# Interface swaps in a minibinder against a GntR-type helix-turn-helix protein

The surface covered by the binder combined exposed loops with adjoining helices, and mixed hydrophobic and hydroxyl-bearing side chains with several arginines. It belonged to an HTH gntR-type domain-containing protein from Micromonosporaceae, and the sequence used may represent a single domain.

Target sequence: MESTSACEGFRVGYRGPLWRSIREDLRHKISVGTYPPGTKIPSTRELADHYETSPVTVRRAIDTMIELGELVGRQGIGVFVPGADESSPR

Starting binder, 90 residues: PPPPTPEELDDMLTELINAVHLMAKRGASVEAIGEVGQRALGVAPKVPDGLELLRALFQVVQKRWPDDPELQRLSRRMIAEIERAMRAMQ

Structure prediction before any mutation:
Amino acid sequence: MESTSACEGFRVGYRGPLWRSIREDLRHKISVGTYPPGTKIPSTRELADHYETSPVTVRRAIDTMIELGELVGRQGIGVFVPGADESSPR
Amino acid sequence: PPPPTPEELDDMLTELINAVHLMAKRGASVEAIGEVGQRALGVAPKVPDGLELLRALFQVVQKRWPDDPELQRLSRRMIAEIERAMRAMQ
């Protein structure tokens, strides 16, 4: 194994994907319709379990996407994919 | 070798944060978790908002495992050290 193995050497196997990789995977799932416009994505805890990572890392990916307008946070309700009118027509 | 780039430092911190969380979830010893937490504390000041991210990690650990006295003690110690480091940067 190459590249990012440096952190794998300590206690091995307890690394998860980088927050940028989570962001790219979420973008992909939105683009292919796994998370349709106007729908809620899974919670931060559910995503952390899925990606085998910490909720801090997932929240970081989500917060950058909200800042960019790719997701919409609704306090106490969840995080949503923008509706067709909110993101881009087509 | 050249010093790590800002992106490499961010990646290192993310991997260490994920490792702490996954080790706690999988029942690793508090000694092992603490060693990884200490490595993360060495990296966090070099990452924008890195100390805040690391503090958030241990706050998540406290909320996720409120009845684990060893994790609670570790998390309190780490948060105190993180907050001391934050003040030292002022």
């Amino acid at each position: 194994m190459e590249s990012t193995s440096a952190c794998e050497g300590f206690r091995v196997g307890y690394r998860g994907p980088l927050w940028r990789s989570i962001r790219e995977d979420l973008r992909h799932k939105i683009s292919v319709g796994t998370y349709p416009p106007g729908t809620k994505i899974p919670s931060t805890r559910e995503l952390a379990d899925h990606y085998e990572t910490s909720p801090v890392t997932v929240r970081r990916a989500i917060d950058t996407m909200i800042e960019l307008g790719e997701l919409v946070g609704r306090q106490g309700i969840g995080v949503f994919v923008p509706g067709a009118d909110e993101s881009s027509p087509r | 070798p050249p010093p790590p780039t800002p992106e490499e430092l961010d990646d290192m911190l993310t991997e260490l944060i994920n490792a702490v969380h996954l080790m706690a979830k999988r029942g690793a010893s508090v000694e092992a978790i603490g060693e990884v937490g200490q490595r993360a504390l060495g990296v966090a000041p070099k990452v924008p908002d890195g100390l805040e991210l690391l503090r958030a990690l241990f706050q998540v650990v406290q909320k996720r495992w409120p009845d684990d006295p060893e994790l609670q003690r570790l998390s309190r110690r780490m948060i105190a050290e993180i907050e001391r480091a934050m003040r030292a940067m002022q």

At the start, binder helix 1 supplied most of the interface, reaching target F10, Y14, L18 to R20 and T53 to T57. Binder helix 3 lay against target R45, P55, V56 and R60. Each candidate carried one or more script-chosen swaps and was compared with the working design, the best one up to that point. All structures described here, and every gain, loss or unchanged result, were computed rather than measured.

## Helix 1 against target P55 and Y14

The first candidate, H to T at position 21, ranked far worse. Binder H21 had rested against target S54 and P55, and the variant could not be placed reliably on the target. A short, branched threonine probably could not cover the surface that the flat histidine ring had covered.

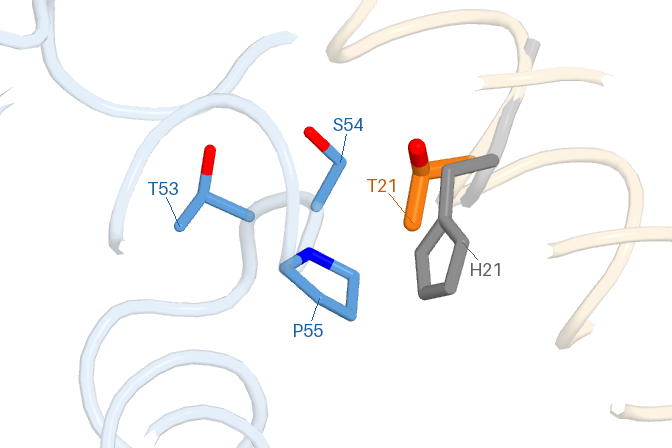
H to T at position 21, laid onto the earlier pose, with the old side chain in gray, the new one in orange and target T53, S54 and P55 in blue. The close-ups each come from a single predicted structure, whose polar contacts are dashed; the discussion ignores those that don't recur across predictions.

Combining T to L at position 14, A to I at position 19 and L to F at position 22 was predicted to be damaging. Binder T14 had contacted target L18, binder A19 target F10 and Y14, and binder L22 target Y14 and E52. No dependable binding arrangement emerged. The added bulk may have crowded this face of helix 1, but no single swap could be blamed.

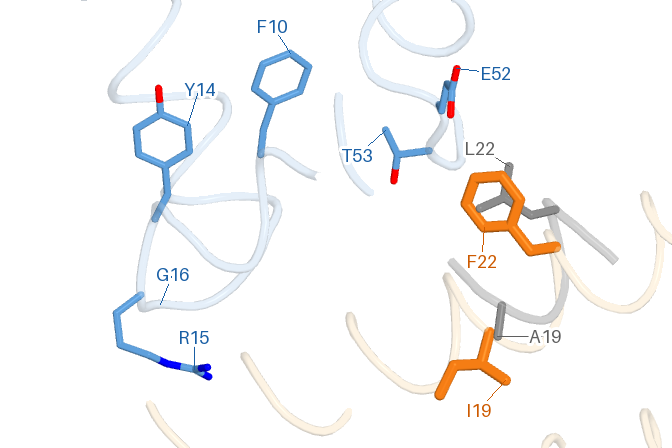
L to F at position 22 and A to I at position 19, with target F10, Y14, E52 and T53.

On its own, L to F at position 22 made the modelled interaction weaker. Phenylalanine stayed against target Y14 but lost target E52, while binder N18 lost its hydrogen bonds to target S54. The rigid ring may have disturbed these polar contacts one helical turn away.

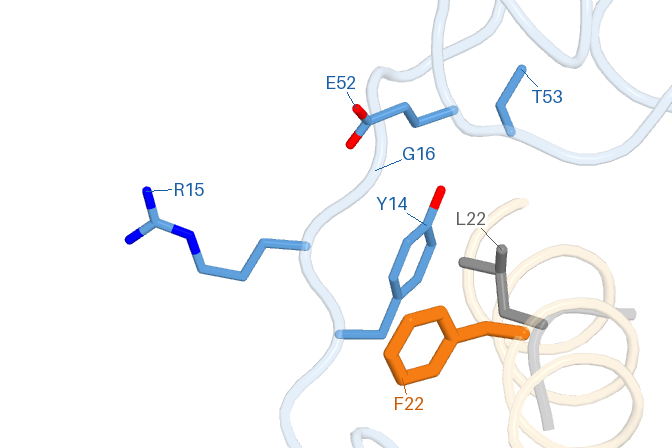
L to F at position 22, beside target Y14, E52 and T53.

## Contacts around target V56 and Y14

Swapping L to K at position 53, in helix 3, was computed to be strongly unfavorable. The leucine had lain against target V56 and R60, and with lysine the binder's placement became uncertain. A likely cause was the exchange of a hydrophobic contact for a positive charge next to an arginine.

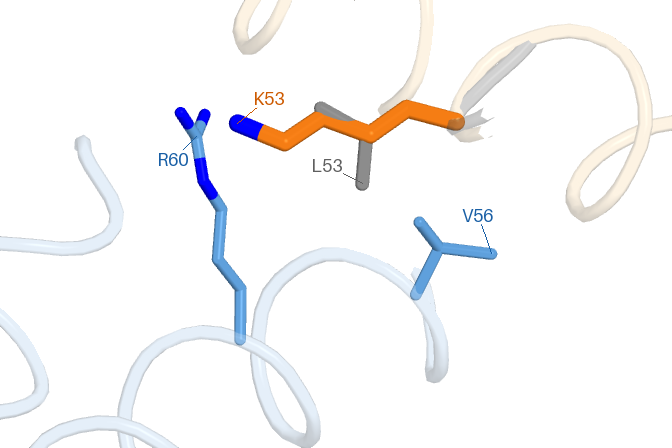
L to K at position 53, laid onto the earlier pose, with target V56 and R60.

The candidate with L to I at position 57 ranked worse. This helix 3 leucine had only grazed target V56, and isoleucine made fuller contact. However, the binder shifted, losing the hydrogen bond from its D10 to target W19, the salt bridge from its D11 to target R20 and the contact of its A19 with target F10. The local gain apparently came at the expense of helix 1.

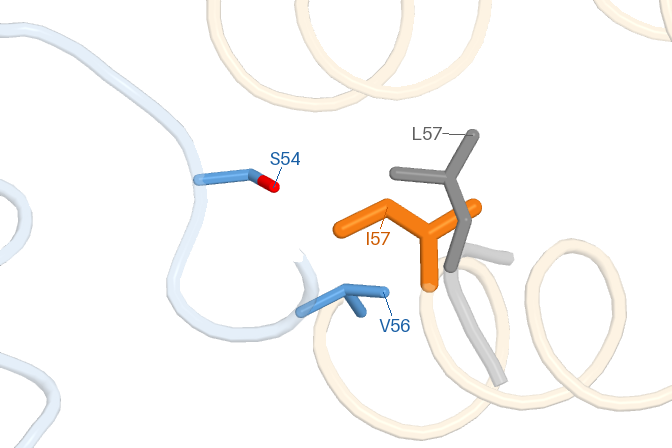
L to I at position 57, near target S54 and V56.

The modelled interaction got weaker with I to V at position 17, A to E at position 32 and R to K at position 64. Binder I17 had sat against target V56, whereas the shorter valine only brushed S54, V56 and T57. Binder E32, in helix 2, found no steady partner, and binder K64 left target R45 for a faint contact with D49. Binder A19 also lost target F10. Thinner packing at position 17 was a plausible contributor, though it was not tested alone.

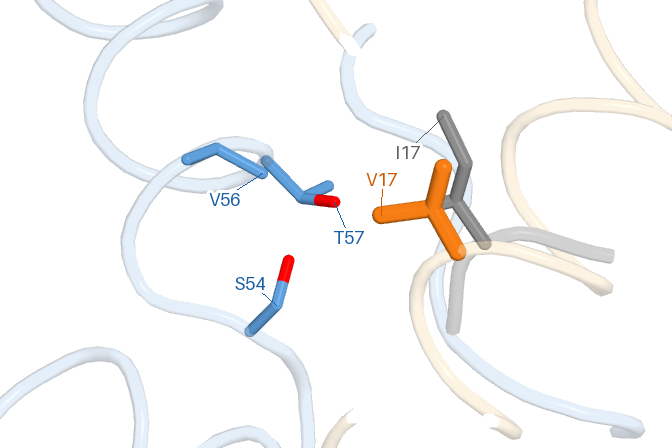
I to V at position 17, with target S54, V56 and T57.

L to Q at position 22 was predicted to be damaging. Like phenylalanine, glutamine kept target Y14 and lost target E52, and this time binder A19 came away from target F10. With both an aromatic and a polar replacement ranking lower, leucine's moderate hydrophobic bulk appeared the better fit. The starting sequence remained the working design.

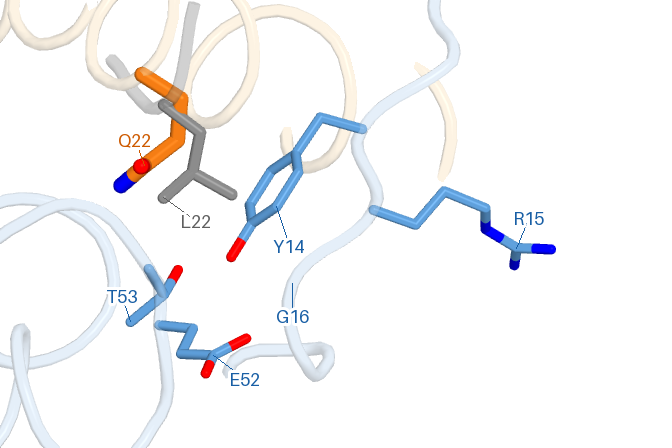
L to Q at position 22, beside target Y14, E52 and T53.

## Target R45, R60 and their neighbors

R to E at position 64 ranked better and was carried forward. The helix 3 arginine had pressed against target R45, bringing like charges together. Glutamate made only a glancing contact with target P55 and formed no salt bridge, so the gain probably reflected relief of repulsion.

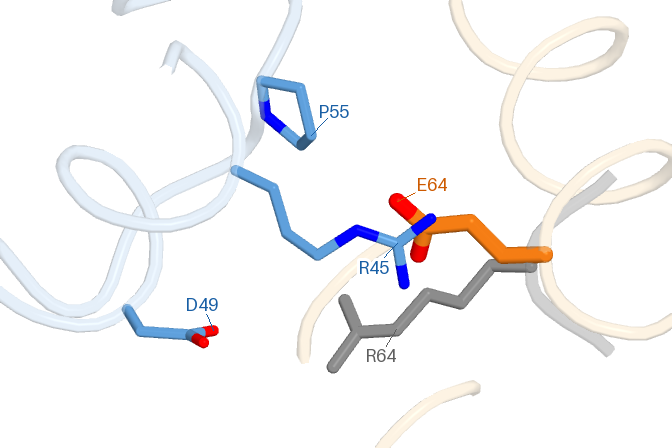
R to E at position 64, with target R45, D49 and P55.

With I to Y at position 17, the modelled interaction became much weaker. Isoleucine had fitted against target V56, and the tyrosine variant had no trustworthy pose. The large phenolic ring may have been too bulky for this site in the middle of the interface.

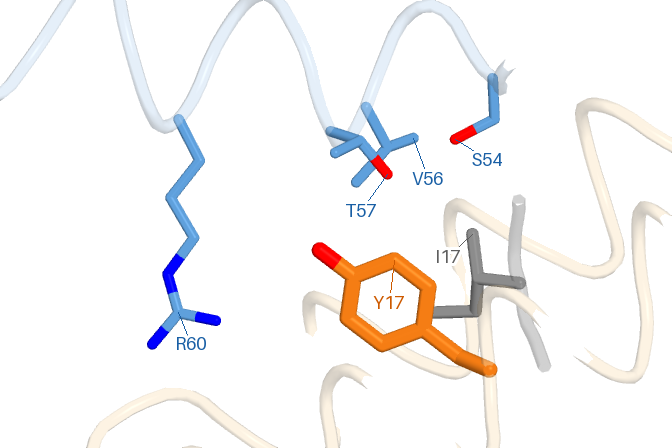
I to Y at position 17, among target S54, V56, T57 and R60.

L to Q at position 53 was computed to be unfavorable. Glutamine preserved leucine's contact with target R60 and even added a hydrogen bond to it. Together with the lysine result, this suggested a preference for a nonpolar side chain here. An extra hydrogen bond does not always repay the cost of taking a polar group out of water.

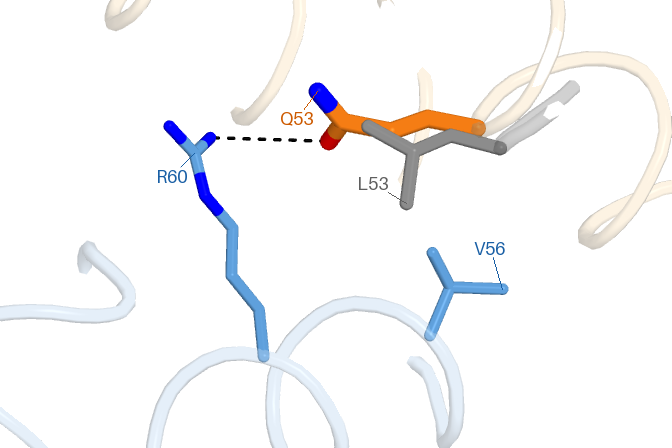
L to Q at position 53, with target V56 and R60.

T to D at position 14 was predicted to be advantageous and joined E64 in the working design. Threonine had simply leaned on target L18. Aspartate contacted both L18 and W19, and hydrogen-bonded to the target's W19 backbone and to T57. The pose shifted, with binder D10 gaining a salt bridge to target R20 as binder E7 drew back from it. The short carboxylate seemed well placed to accept hydrogen bonds in this arginine-flanked region.

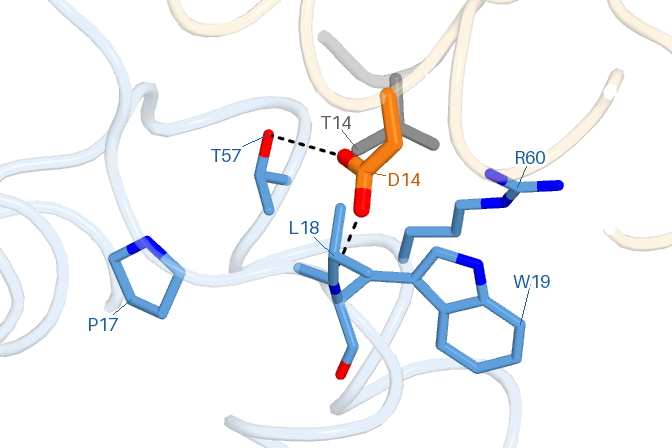
T to D at position 14, with target P17, L18, W19, T57 and R60.

## Helix 1 along the target loops and R20

A to E at position 19 ranked worse. Alanine, which by now lay against target V12, gave way to a glutamate with no stable target contact. The binder moved, and a new salt bridge between its E64 and target R45 did not compensate. In this setting the swap appeared to trade a small hydrophobic contact for an unpartnered charge.

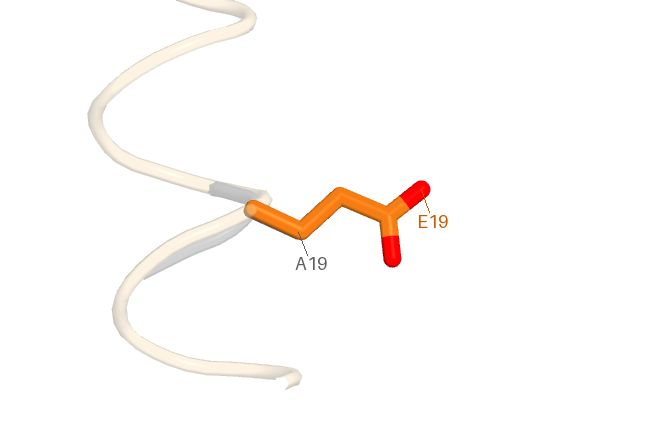
A to E at position 19, with the old binder laid onto the new pose and no target residue close enough to be drawn.

Together, E to K at position 7, D to E at position 10 and A to G at position 19 were predicted to be severely damaging. Binder K7 put a positive charge against target R20. Binder E10 kept the salt bridge to R20 but lost aspartate's links to target W19 and R60. Glycine, which also tends to destabilize helices, gave up target V12 and scarcely reached Y14. Any of these changes could have contributed.

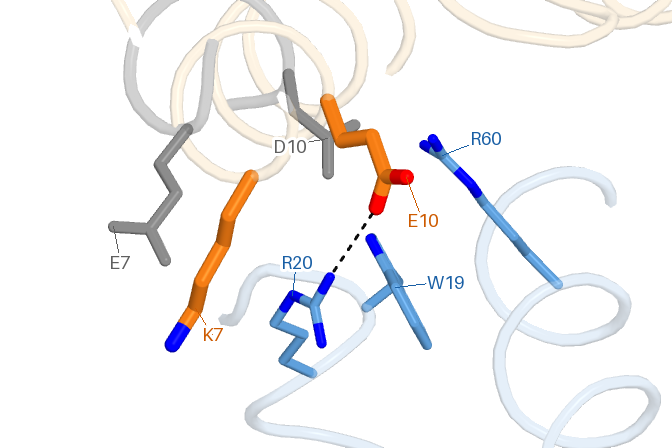
D to E at position 10 and E to K at position 7, with target W19, R20 and R60.

The swap of N to D at position 18 ranked far worse. Aspartate retained asparagine's hydrogen bonds to target T53 and the S54 backbone, although the pose shifted, so the contacts did not explain the size of the drop. One possibility was that the site needs a neutral amide, which can donate hydrogen bonds as well as accept them.

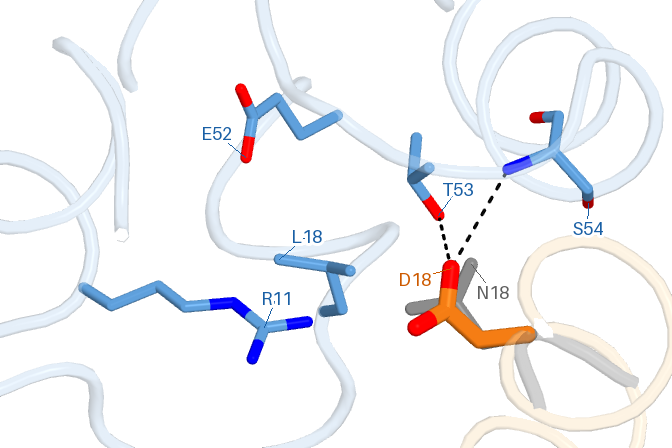
N to D at position 18, with the old binder laid onto the new pose, near target L18, E52, T53 and S54.

A candidate carrying I to L at position 17, L to K at position 22 and I to T at position 82 was computed to be highly unfavorable. Binder I17 and L22 had covered target V56 and Y14, respectively, while binder I82 in helix 4 had no lasting target contact. The variant could not be positioned with confidence, and effects on the interface could not be separated from possible effects on the binder's fold.

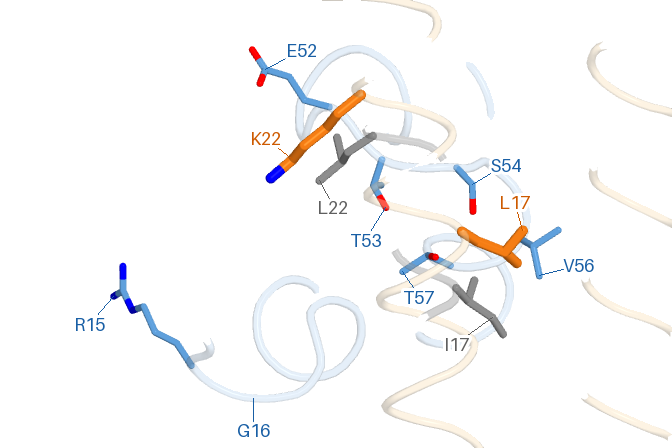
I to L at position 17 and L to K at position 22, with target R15, E52, S54, V56 and T57.

E to Q at position 15 was predicted to be tolerated, ranking about the same, and was not retained. Glutamate had only skimmed target L18. Glutamine contacted target C7 and L18 and hydrogen-bonded to the C7 backbone, while binder N18 gained contact with target T57. These extra contacts brought no evident benefit.

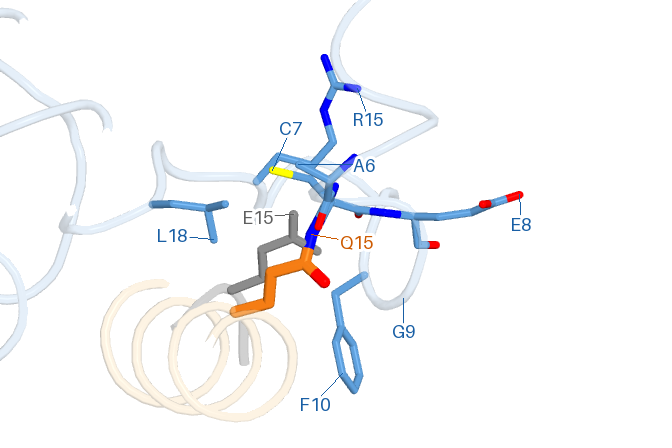
E to Q at position 15, with target C7, F10, R15 and L18.

The modelled interaction got stronger with E to M at position 15, A to E at position 19 and R to A at position 39, and all three were kept. Binder M15 lightly touched target V12 and L18. Binder E19 lay against target V12 and hydrogen-bonded to the backbone of G13 and Y14. In helix 2, binder A39 met target F10, where arginine had hardly reached G9. Because the same glutamate had ranked worse alone, the accompanying swaps may have let the target loop settle around it, but their separate contributions were unresolved.

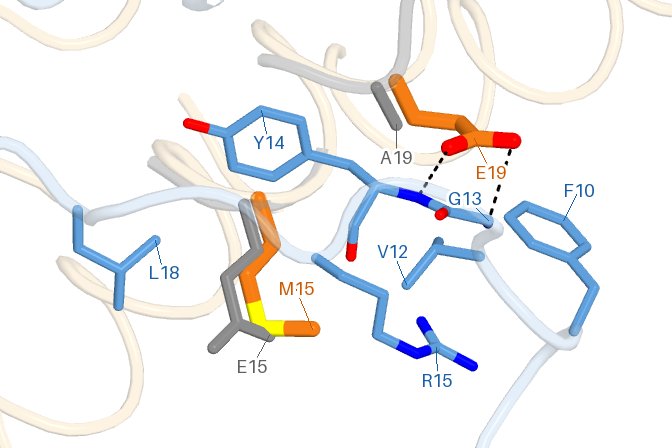
A to E at position 19 and E to M at position 15, with target F10, V12, G13, Y14 and L18.

## The interface as a whole

That candidate was the best overall. It ranked far better than the start and had a confidently predicted interface. It carried T to D at position 14, E to M at position 15, A to E at position 19, R to A at position 39 and R to E at position 64.

Final binder: PPPPTPEELDDMLDMLINEVHLMAKRGASVEAIGEVGQAALGVAPKVPDGLELLRALFQVVQKEWPDDPELQRLSRRMIAEIERAMRAMQ

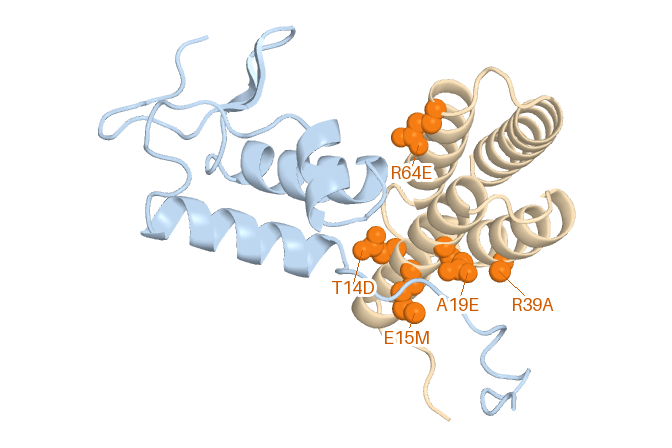
The final complex, with the target in pale blue, the binder in pale orange and side chains that differ from the start as orange spheres.

The predictions favored a binder whose helix 1 presents acidic residues to the target's basic patch: D10 to target W19, R20 and R60, D11 to target R20, and D14 to the target's W19 backbone and T57. Further along, they favored neutral N18 for hydrogen bonding to target T53, S54 and T57, and the ring of H21 over target S54 and P55. Aliphatic side chains were preferred around these polar contacts, with binder I17 on target V56, binder L22 on target Y14, binder L53 on target R60 and leucine retained at position 57. At the target loop from F10 to Y14, binder E19 was favored only in the company of M15 and A39.

The predictions disfavored positive charge near the target's arginines, most clearly at binder position 64 and probably at 53 and 7. They also disfavored aromatic bulk at 17 and 22, glutamine at 22 and 53, threonine at 21 and aspartate at 18.